Single mutations in an antibody Fv modelled against an ATP synthase epsilon chain

Target sequence, from the chloroplastic ATP synthase epsilon chain of Emiliania huxleyi: MSLNVRVITPDRIVWDANAEELILPSSTGQLGILTDHAPLLTALDIGVMRLKTGGNWISFVLMEGFAEVEDNKITILCNGAEEGASIDASTAQAALEKVTLLVDEAATKKEKIEATIELRKAKARLQAVA

Starting Fv, heavy and light variable domains: VH: QVQLQESGPGLVKPSETLSLTCTVSGFSVSNSMLHWVRQAPGKGLEWLGVIMGNGKSAYNTPFTSRLTISVDTSKNQFSLKLSSVTAADTAVYYCARLSADLTLHWGQGTLVTVSS VL: EIVLTQSPDFQSVTPKEKVTITCRASQSVKSYLHWYQQKPDQSPKLLIKHASESVSGIPSRFSGSGSGTDFTLTINSLEAEDAATYYCQQIYEAPWTFGQGTKLEIK

This is the structural model for those sequences.
Amino acid sequence: MSLNVRVITPDRIVWDANAEELILPSSTGQLGILTDHAPLLTALDIGVMRLKTGGNWISFVLMEGFAEVEDNKITILCNGAEEGASIDASTAQAALEKVTLLVDEAATKKEKIEATIELRKAKARLQAVA
Amino acid sequence: QVQLQESGPGLVKPSETLSLTCTVSGFSVSNSMLHWVRQAPGKGLEWLGVIMGNGKSAYNTPFTSRLTISVDTSKNQFSLKLSSVTAADTAVYYCARLSADLTLHWGQGTLVTVSS
Amino acid sequence: EIVLTQSPDFQSVTPKEKVTITCRASQSVKSYLHWYQQKPDQSPKLLIKHASESVSGIPSRFSGSGSGTDFTLTINSLEAEDAATYYCQQIYEAPWTFGQGTKLEIK
């Protein structure tokens, strides 16, 4: 009994393996997926995806994108994906502090939007290593 | 139903910029992974690049300095600009969308000829 | 960049014969390989997805096999309408390359 999970970015297939359970950062909140889940198409926010494989949980930081669930197949199309195990906790904390300041210092609408996106990413990266 | 239609000038002068638009229906460009592919007369298919509807792109290596792919969410369109064209850029240009099953849905293609 | 090499480049075949076309990838693409048919002045038409999966509306005489680096498209009992150029494409990593093509003609 398993899910087939694929994570795709513009550059490559990032992940393609079976999982027992999947938790997605859906735009409407945290969404849990088990086998035989009904068909679903959902937008994904910048956030942490967790998947259970071989009895262990693995975390990914996902950029914005979409997930489709059908027939125990989950296809995730996103701007970027980073495995949580590859993230250094002290670097993630430092990046969060730096980006928080950038948001406070943003002078233009463009700068504010860009900094806010980086803040969401930095928060997700820190969450993924906890 | 998903449809993609390429449009733009069929003739472009050398050294100018080739500009094409793909108008889509049956899906939102903002929620899609979108591709451009071309085929020179009598030659094979050549992948040019891809863009996520929210702006992340990847380009084929020979084109990184000349190619821009962009999205206009308000018009539900995406576009291609290829600068400094030569006769070697004469081709049929296809836009396409990656579906959830990881297959491409293609437009009909439009011939662009680069000639003085 | 992953290079896809098709074989043969060209083949002249008799109707009702079995035809095989191969595609070899320079590195593993797992099963992320598609086969297309293209007739003159038409866009490519998907025949086989993910190396071996059938596509709705495609005649059952078309089948695909392989994984990793070696892939085969098979046409069992060729029909006259199958005269076309056939391409493989990998969708494993960018650039999302195509094979050079295999042209089939009917004797």

The site consists mostly of β-strands and their adjoining loops. In the starting model, the heavy chain surrounds target loop residue Pro10 and reaches the strands bearing Phe66 and Leu77, while the light chain lies along the target from Asp11 to Asp16. Residues are numbered sequentially along each chain, without an antibody numbering scheme. All structures and binding outcomes here come from computation, and none from experiment. Each candidate adds one mutation to the best design so far and is compared with it.

Candidate 1. Light Y32I, in CDR-L1, underperforms in silico. The tyrosine rests against target Arg6, Ile13 and Asp16 and hydrogen-bonds to Asp16, whereas isoleucine retains only Ile13. The shorter, branched side chain probably cannot span this patch, and new contacts from heavy CDR-H3 do not make up the loss.

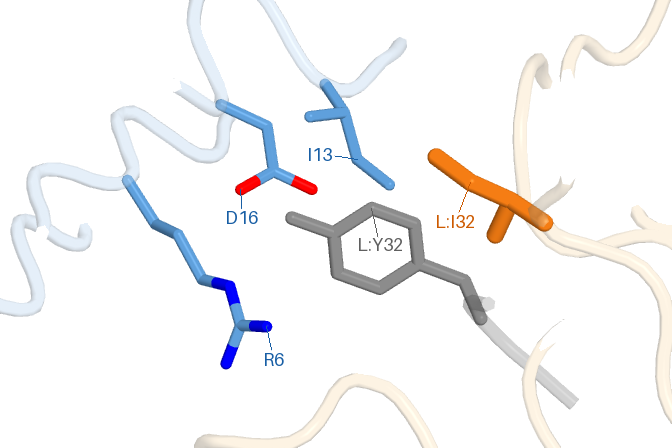
Light Y32I with target Arg6, Ile13 and Asp16, showing the old side chain in gray, the new one in orange and the target residues in blue. Each close-up shows one of several predicted models, with close polar atoms joined by dashes; only those that persist from model to model count as bonds in the text.

Candidate 2. Light A94W, in CDR-L3, is predicted to destabilize the complex severely. Alanine sits against target Asp11, and their backbones share a hydrogen bond. With tryptophan, the model finds no reliable binding arrangement, suggesting that this close approach leaves no room for an indole ring.

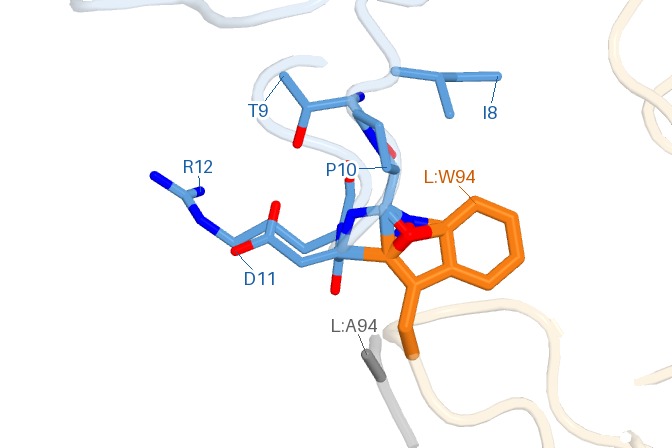
Light A94W beside the target segment from Ile8 to Arg12.

Candidate 3. Heavy N31T, in CDR-H1, leaves predicted affinity essentially unchanged and is not retained. Both small polar side chains touch target Phe66, and threonine adds no new partner.

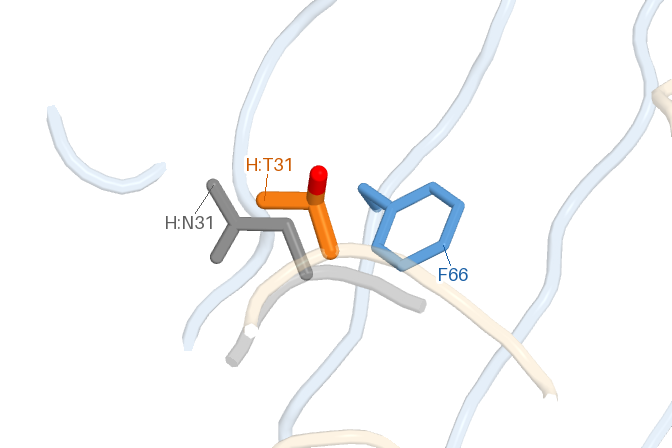
Heavy N31T with target Phe66.

Candidate 4. For light A94K, the predicted effect is negative. Lysine still touches target Asp11 and hydrogen-bonds to the Pro10 backbone, but the backbone bond to Asp11 disappears. So do the backbone bond between light Tyr92 and target Ile13 and the contact of light Glu93 with target Arg12. The long side chain appears to push CDR-L3 out of position.

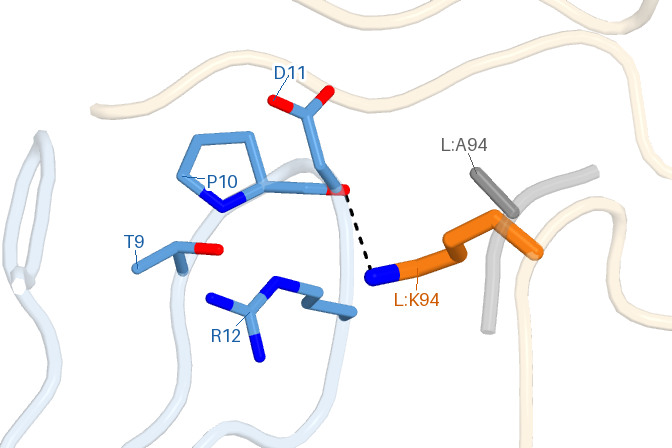
Light A94K with target Thr9, Pro10, Asp11 and Arg12.

Candidate 5. With heavy V50F, in CDR-H2, predicted affinity falls sharply. Valine is one of the residues enclosing target Pro10, and the phenylalanine variant cannot be placed on the target with confidence. Its ring probably takes up space that the proline needs.

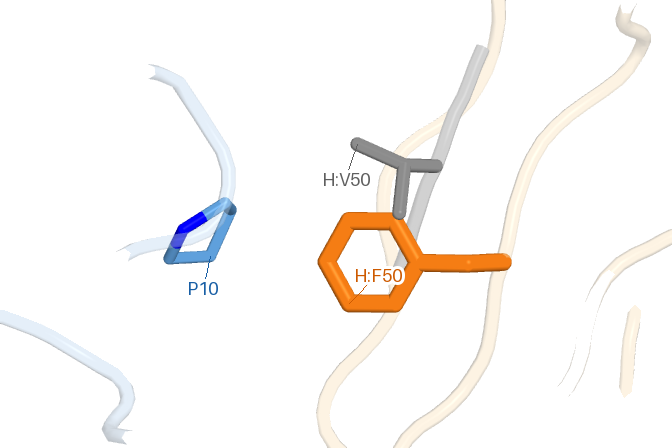
Heavy V50F with target Pro10.

Candidate 6. Light A94Y underperforms by a wide margin in silico. The close fit of alanine against target Asp11 gives way to an uncertain binding mode. Together with tryptophan and lysine, this points to a size limit shared by aromatic and charged side chains.

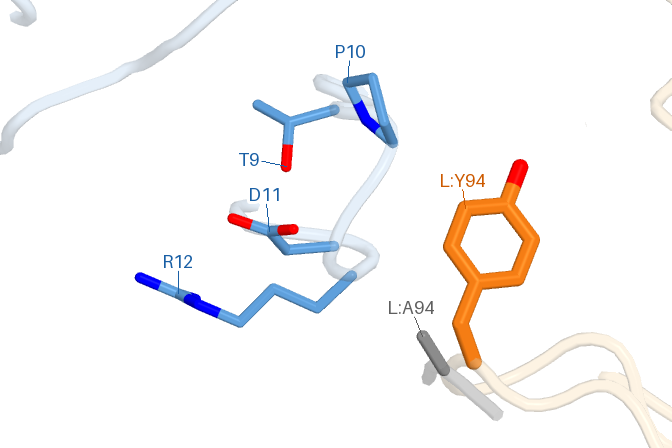
Light A94Y beside the target segment from Thr9 to Arg12.

Candidate 7. Heavy L98H, in CDR-H3, is predicted to destabilize the complex. Leucine only grazes target Leu77, and histidine makes no persistent target contact. Heavy Met33 also loses target Thr9. The leucine may help by supporting neighboring binder residues, a role that could suit a polar ring less well.

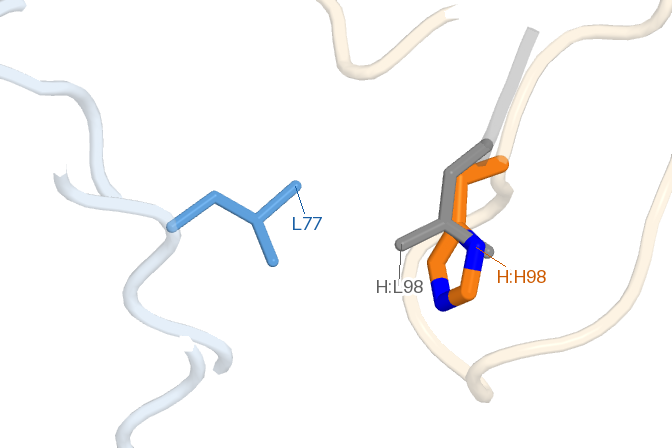
Heavy L98H with target Leu77.

Candidate 8. With heavy A58L, in CDR-H2, predicted affinity rises, and the mutation is carried forward. Alanine touches only target Pro10, while leucine also reaches Asp11, and the backbone of heavy Ala100 gains a hydrogen bond to target Arg6. Fuller coverage of the loop plausibly outweighs the contacts that heavy Met52, heavy Lys56 and light Glu93 lose with target Asn79, Pro10 and Arg12, respectively.

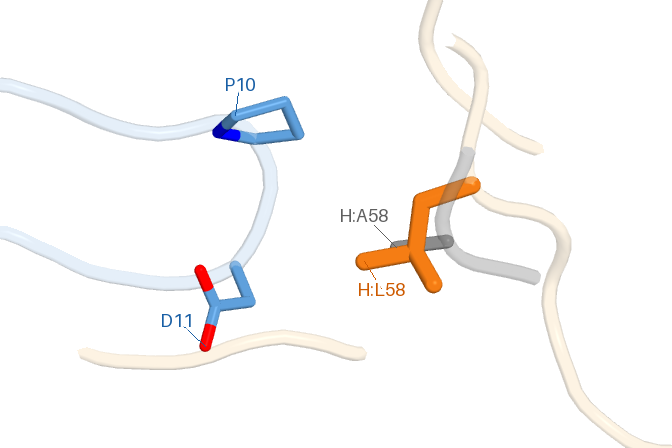
Heavy A58L with target Pro10 and Asp11.

Candidate 9. Light I91N, in CDR-L3, has a neutral predicted effect and is not retained. Either residue merely brushes target Ile13, which may be why exchanging a hydrocarbon for an amide matters so little.

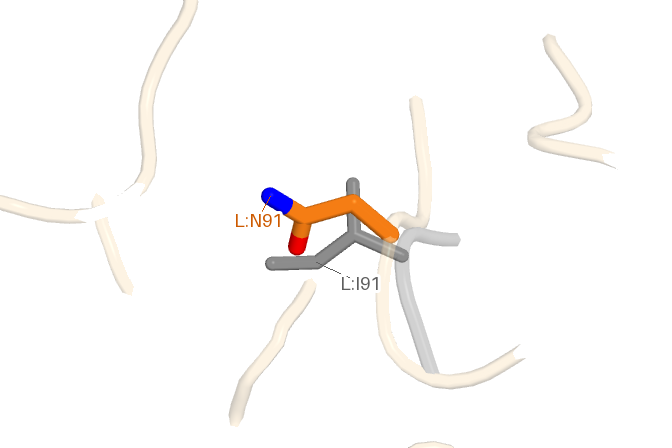
Light I91N, with no target residue near enough to be drawn.

Candidate 10. Heavy N31R performs about as well in silico as the best design so far, so asparagine stays. In that design the asparagine touches target Leu41. Arginine meets target Phe66 instead, and heavy Ala100 loses its bond to target Arg6. Trading one hydrophobic neighbor for another seems to bring no net benefit.

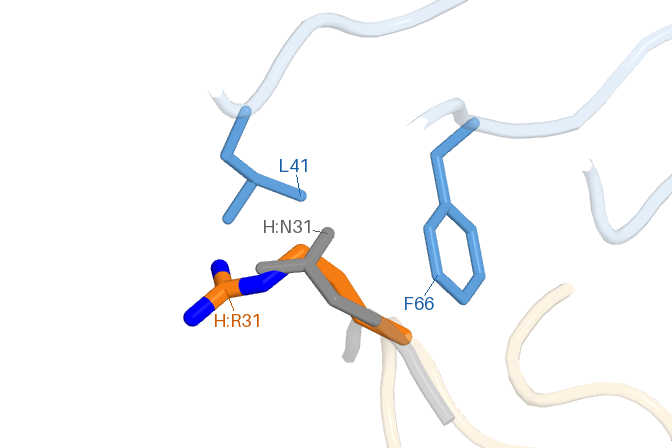
Heavy N31R with target Leu41 and Phe66.

Candidate 11. With light Y32F, predicted affinity holds roughly steady, and tyrosine is kept. Phenylalanine lies against target Ile13 and Asp16 as before, but lacks the hydrogen bond to Asp16. Elsewhere, the backbone bond of heavy Ala100 moves from target Arg6 to Thr75, and heavy Met33 loses target Thr9. The ring appears to matter more than its hydroxyl.

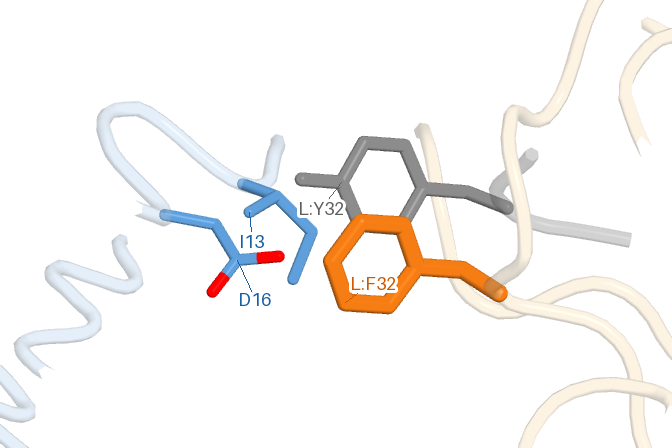
Light Y32F with target Ile13 and Asp16.

Candidate 12. For light Y32M, the predicted effect is strongly negative. Methionine keeps target Ile13 but loses all contact with Asp16, and heavy Met52 parts from target Phe66. As with isoleucine, this suggests that a flat ring is needed to cover both Ile13 and Asp16. The contacts do not clearly explain why the penalty is larger here.

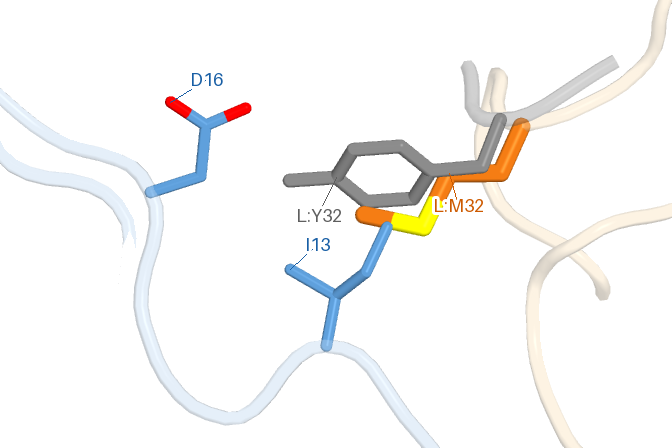
Light Y32M with target Ile13 and Asp16.

Candidate 13. Heavy V50Y is predicted to destabilize the complex greatly. Where valine fits against target Pro10, tyrosine yields no dependable model of the interface. Phenylalanine behaves the same way, so aromatic bulk is the likely cause.

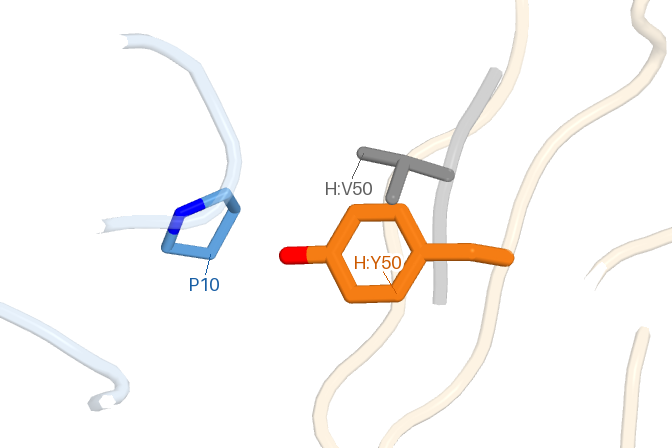
Heavy V50Y with target Pro10.

Candidate 14. Heavy A100F, in CDR-H3, outperforms the best design so far in silico and joins heavy A58L. Alanine offers only a backbone hydrogen bond to target Arg6. Phenylalanine bonds through its backbone to target Thr75 instead and spreads across Leu41, Phe66, Glu68, Thr75 and Leu77, probably burying a largely hydrophobic surface that a methyl group leaves open. Light Tyr92 also gains side contact with target Ile13, while heavy Asn31 loosens from target Leu41.

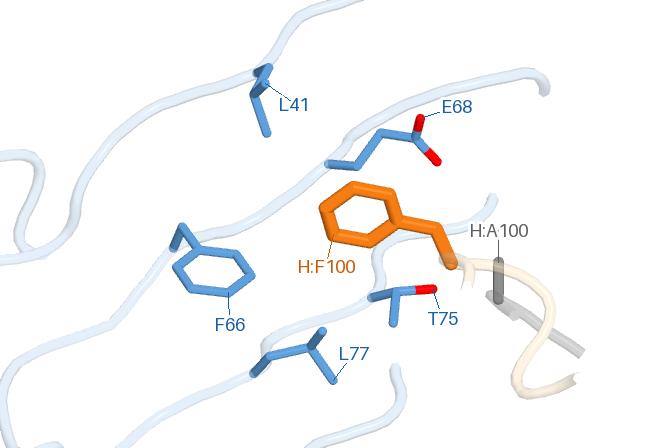
Heavy A100F with target Leu41, Phe66, Glu68, Thr75 and Leu77.

Candidate 15. Heavy N31Y is predicted to stabilize the complex and is carried forward. Asparagine now only skims target Leu41 and Phe66, whereas tyrosine settles against both and extends to Ala43. A broad ring seems able to cover this nonpolar patch as threonine and arginine do not, although those were assessed without heavy Phe100.

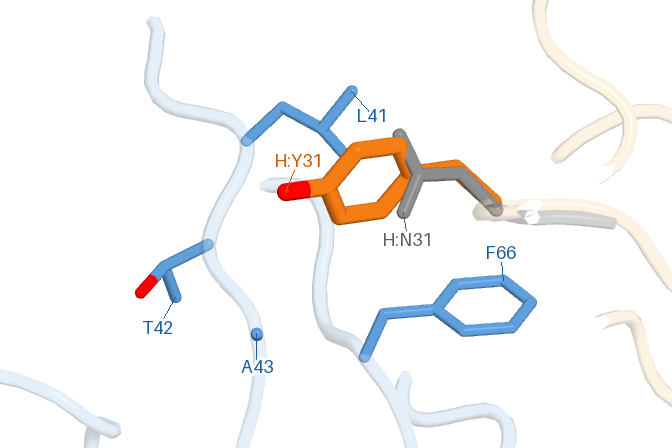
Heavy N31Y with target Leu41, Thr42, Ala43 and Phe66.

Candidate 16. Heavy N54S, in CDR-H2, makes no appreciable difference in silico and is not adopted. Both residues hydrogen-bond to target Asn79, so either small polar side chain appears sufficient.

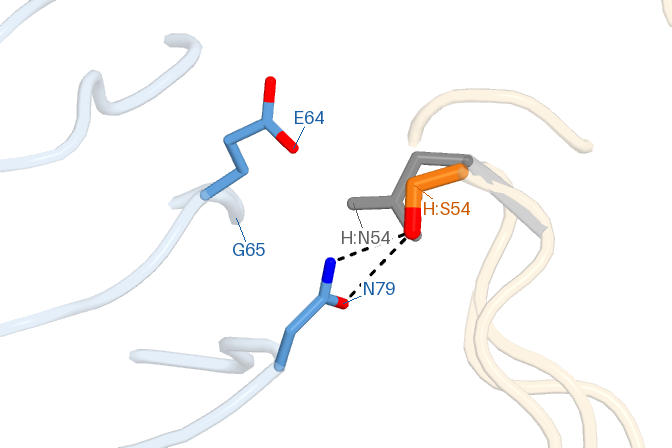
Heavy N54S with target Glu64, Gly65 and Asn79.

Candidate 17. With heavy M33L, in CDR-H1, predicted affinity falls. Methionine bridges target Pro10 and Leu77, but leucine reaches only Pro10. Heavy Met52 and Leu58 also lose that proline, and heavy Tyr31 loses target Ala43, despite gains elsewhere at target Asn79 and Arg12. The flexible, unbranched methionine probably fits this crowded spot more easily.

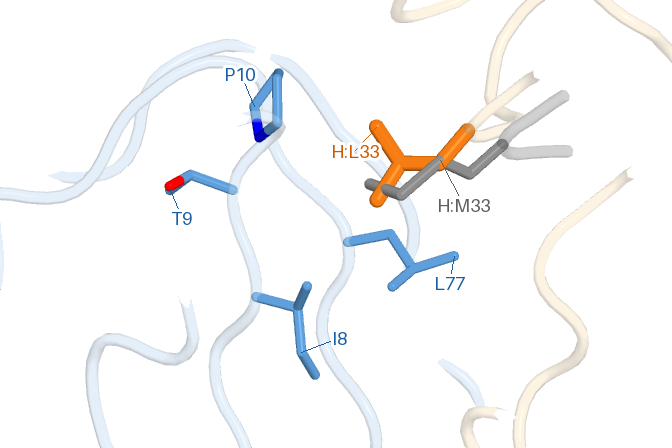
Heavy M33L with target Ile8, Thr9, Pro10 and Leu77.

The best design overall is candidate 15, carrying heavy A58L+A100F+N31Y. It far outperforms the starting Fv in silico, and its interface is modelled with confidence.

Final Fv: VH: QVQLQESGPGLVKPSETLSLTCTVSGFSVSYSMLHWVRQAPGKGLEWLGVIMGNGKSLYNTPFTSRLTISVDTSKNQFSLKLSSVTAADTAVYYCARLSFDLTLHWGQGTLVTVSS VL: EIVLTQSPDFQSVTPKEKVTITCRASQSVKSYLHWYQQKPDQSPKLLIKHASESVSGIPSRFSGSGSGTDFTLTINSLEAEDAATYYCQQIYEAPWTFGQGTKLEIK

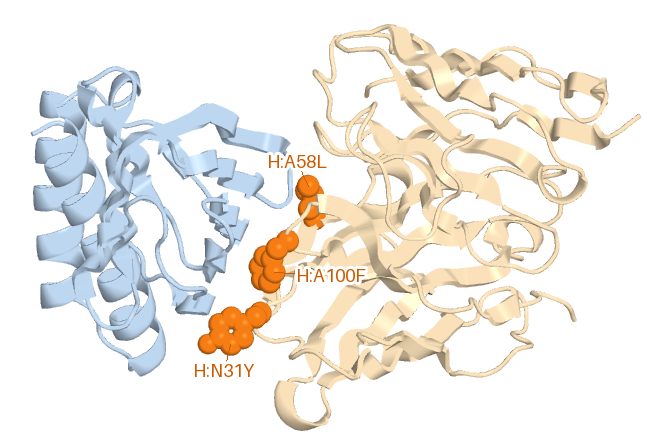
The whole final complex, with the target in pale blue, the binder in pale orange and the side chains that differ from the start as orange spheres.

Against this target, the predictions favor aromatic side chains at heavy positions 31 and 100, covering the hydrophobic strand surface around target Leu41 and Phe66. Around target Pro10 they favor closely fitted nonpolar residues: methionine at heavy 33, compact valine at heavy 50 and leucine at heavy 58, alongside heavy Met52. Light 32 does best with an aromatic ring over target Ile13 and Asp16, and light 94 with a small alanine that lets CDR-L3 pair with the target backbone.

Heavy 54 accepts asparagine or serine opposite target Asn79, and light 91 tolerates a polar replacement. The changes to avoid, by these predictions, are aromatic rings at heavy 50, large side chains at light 94, loss of the ring at light 32, leucine at heavy 33 and histidine at heavy 98.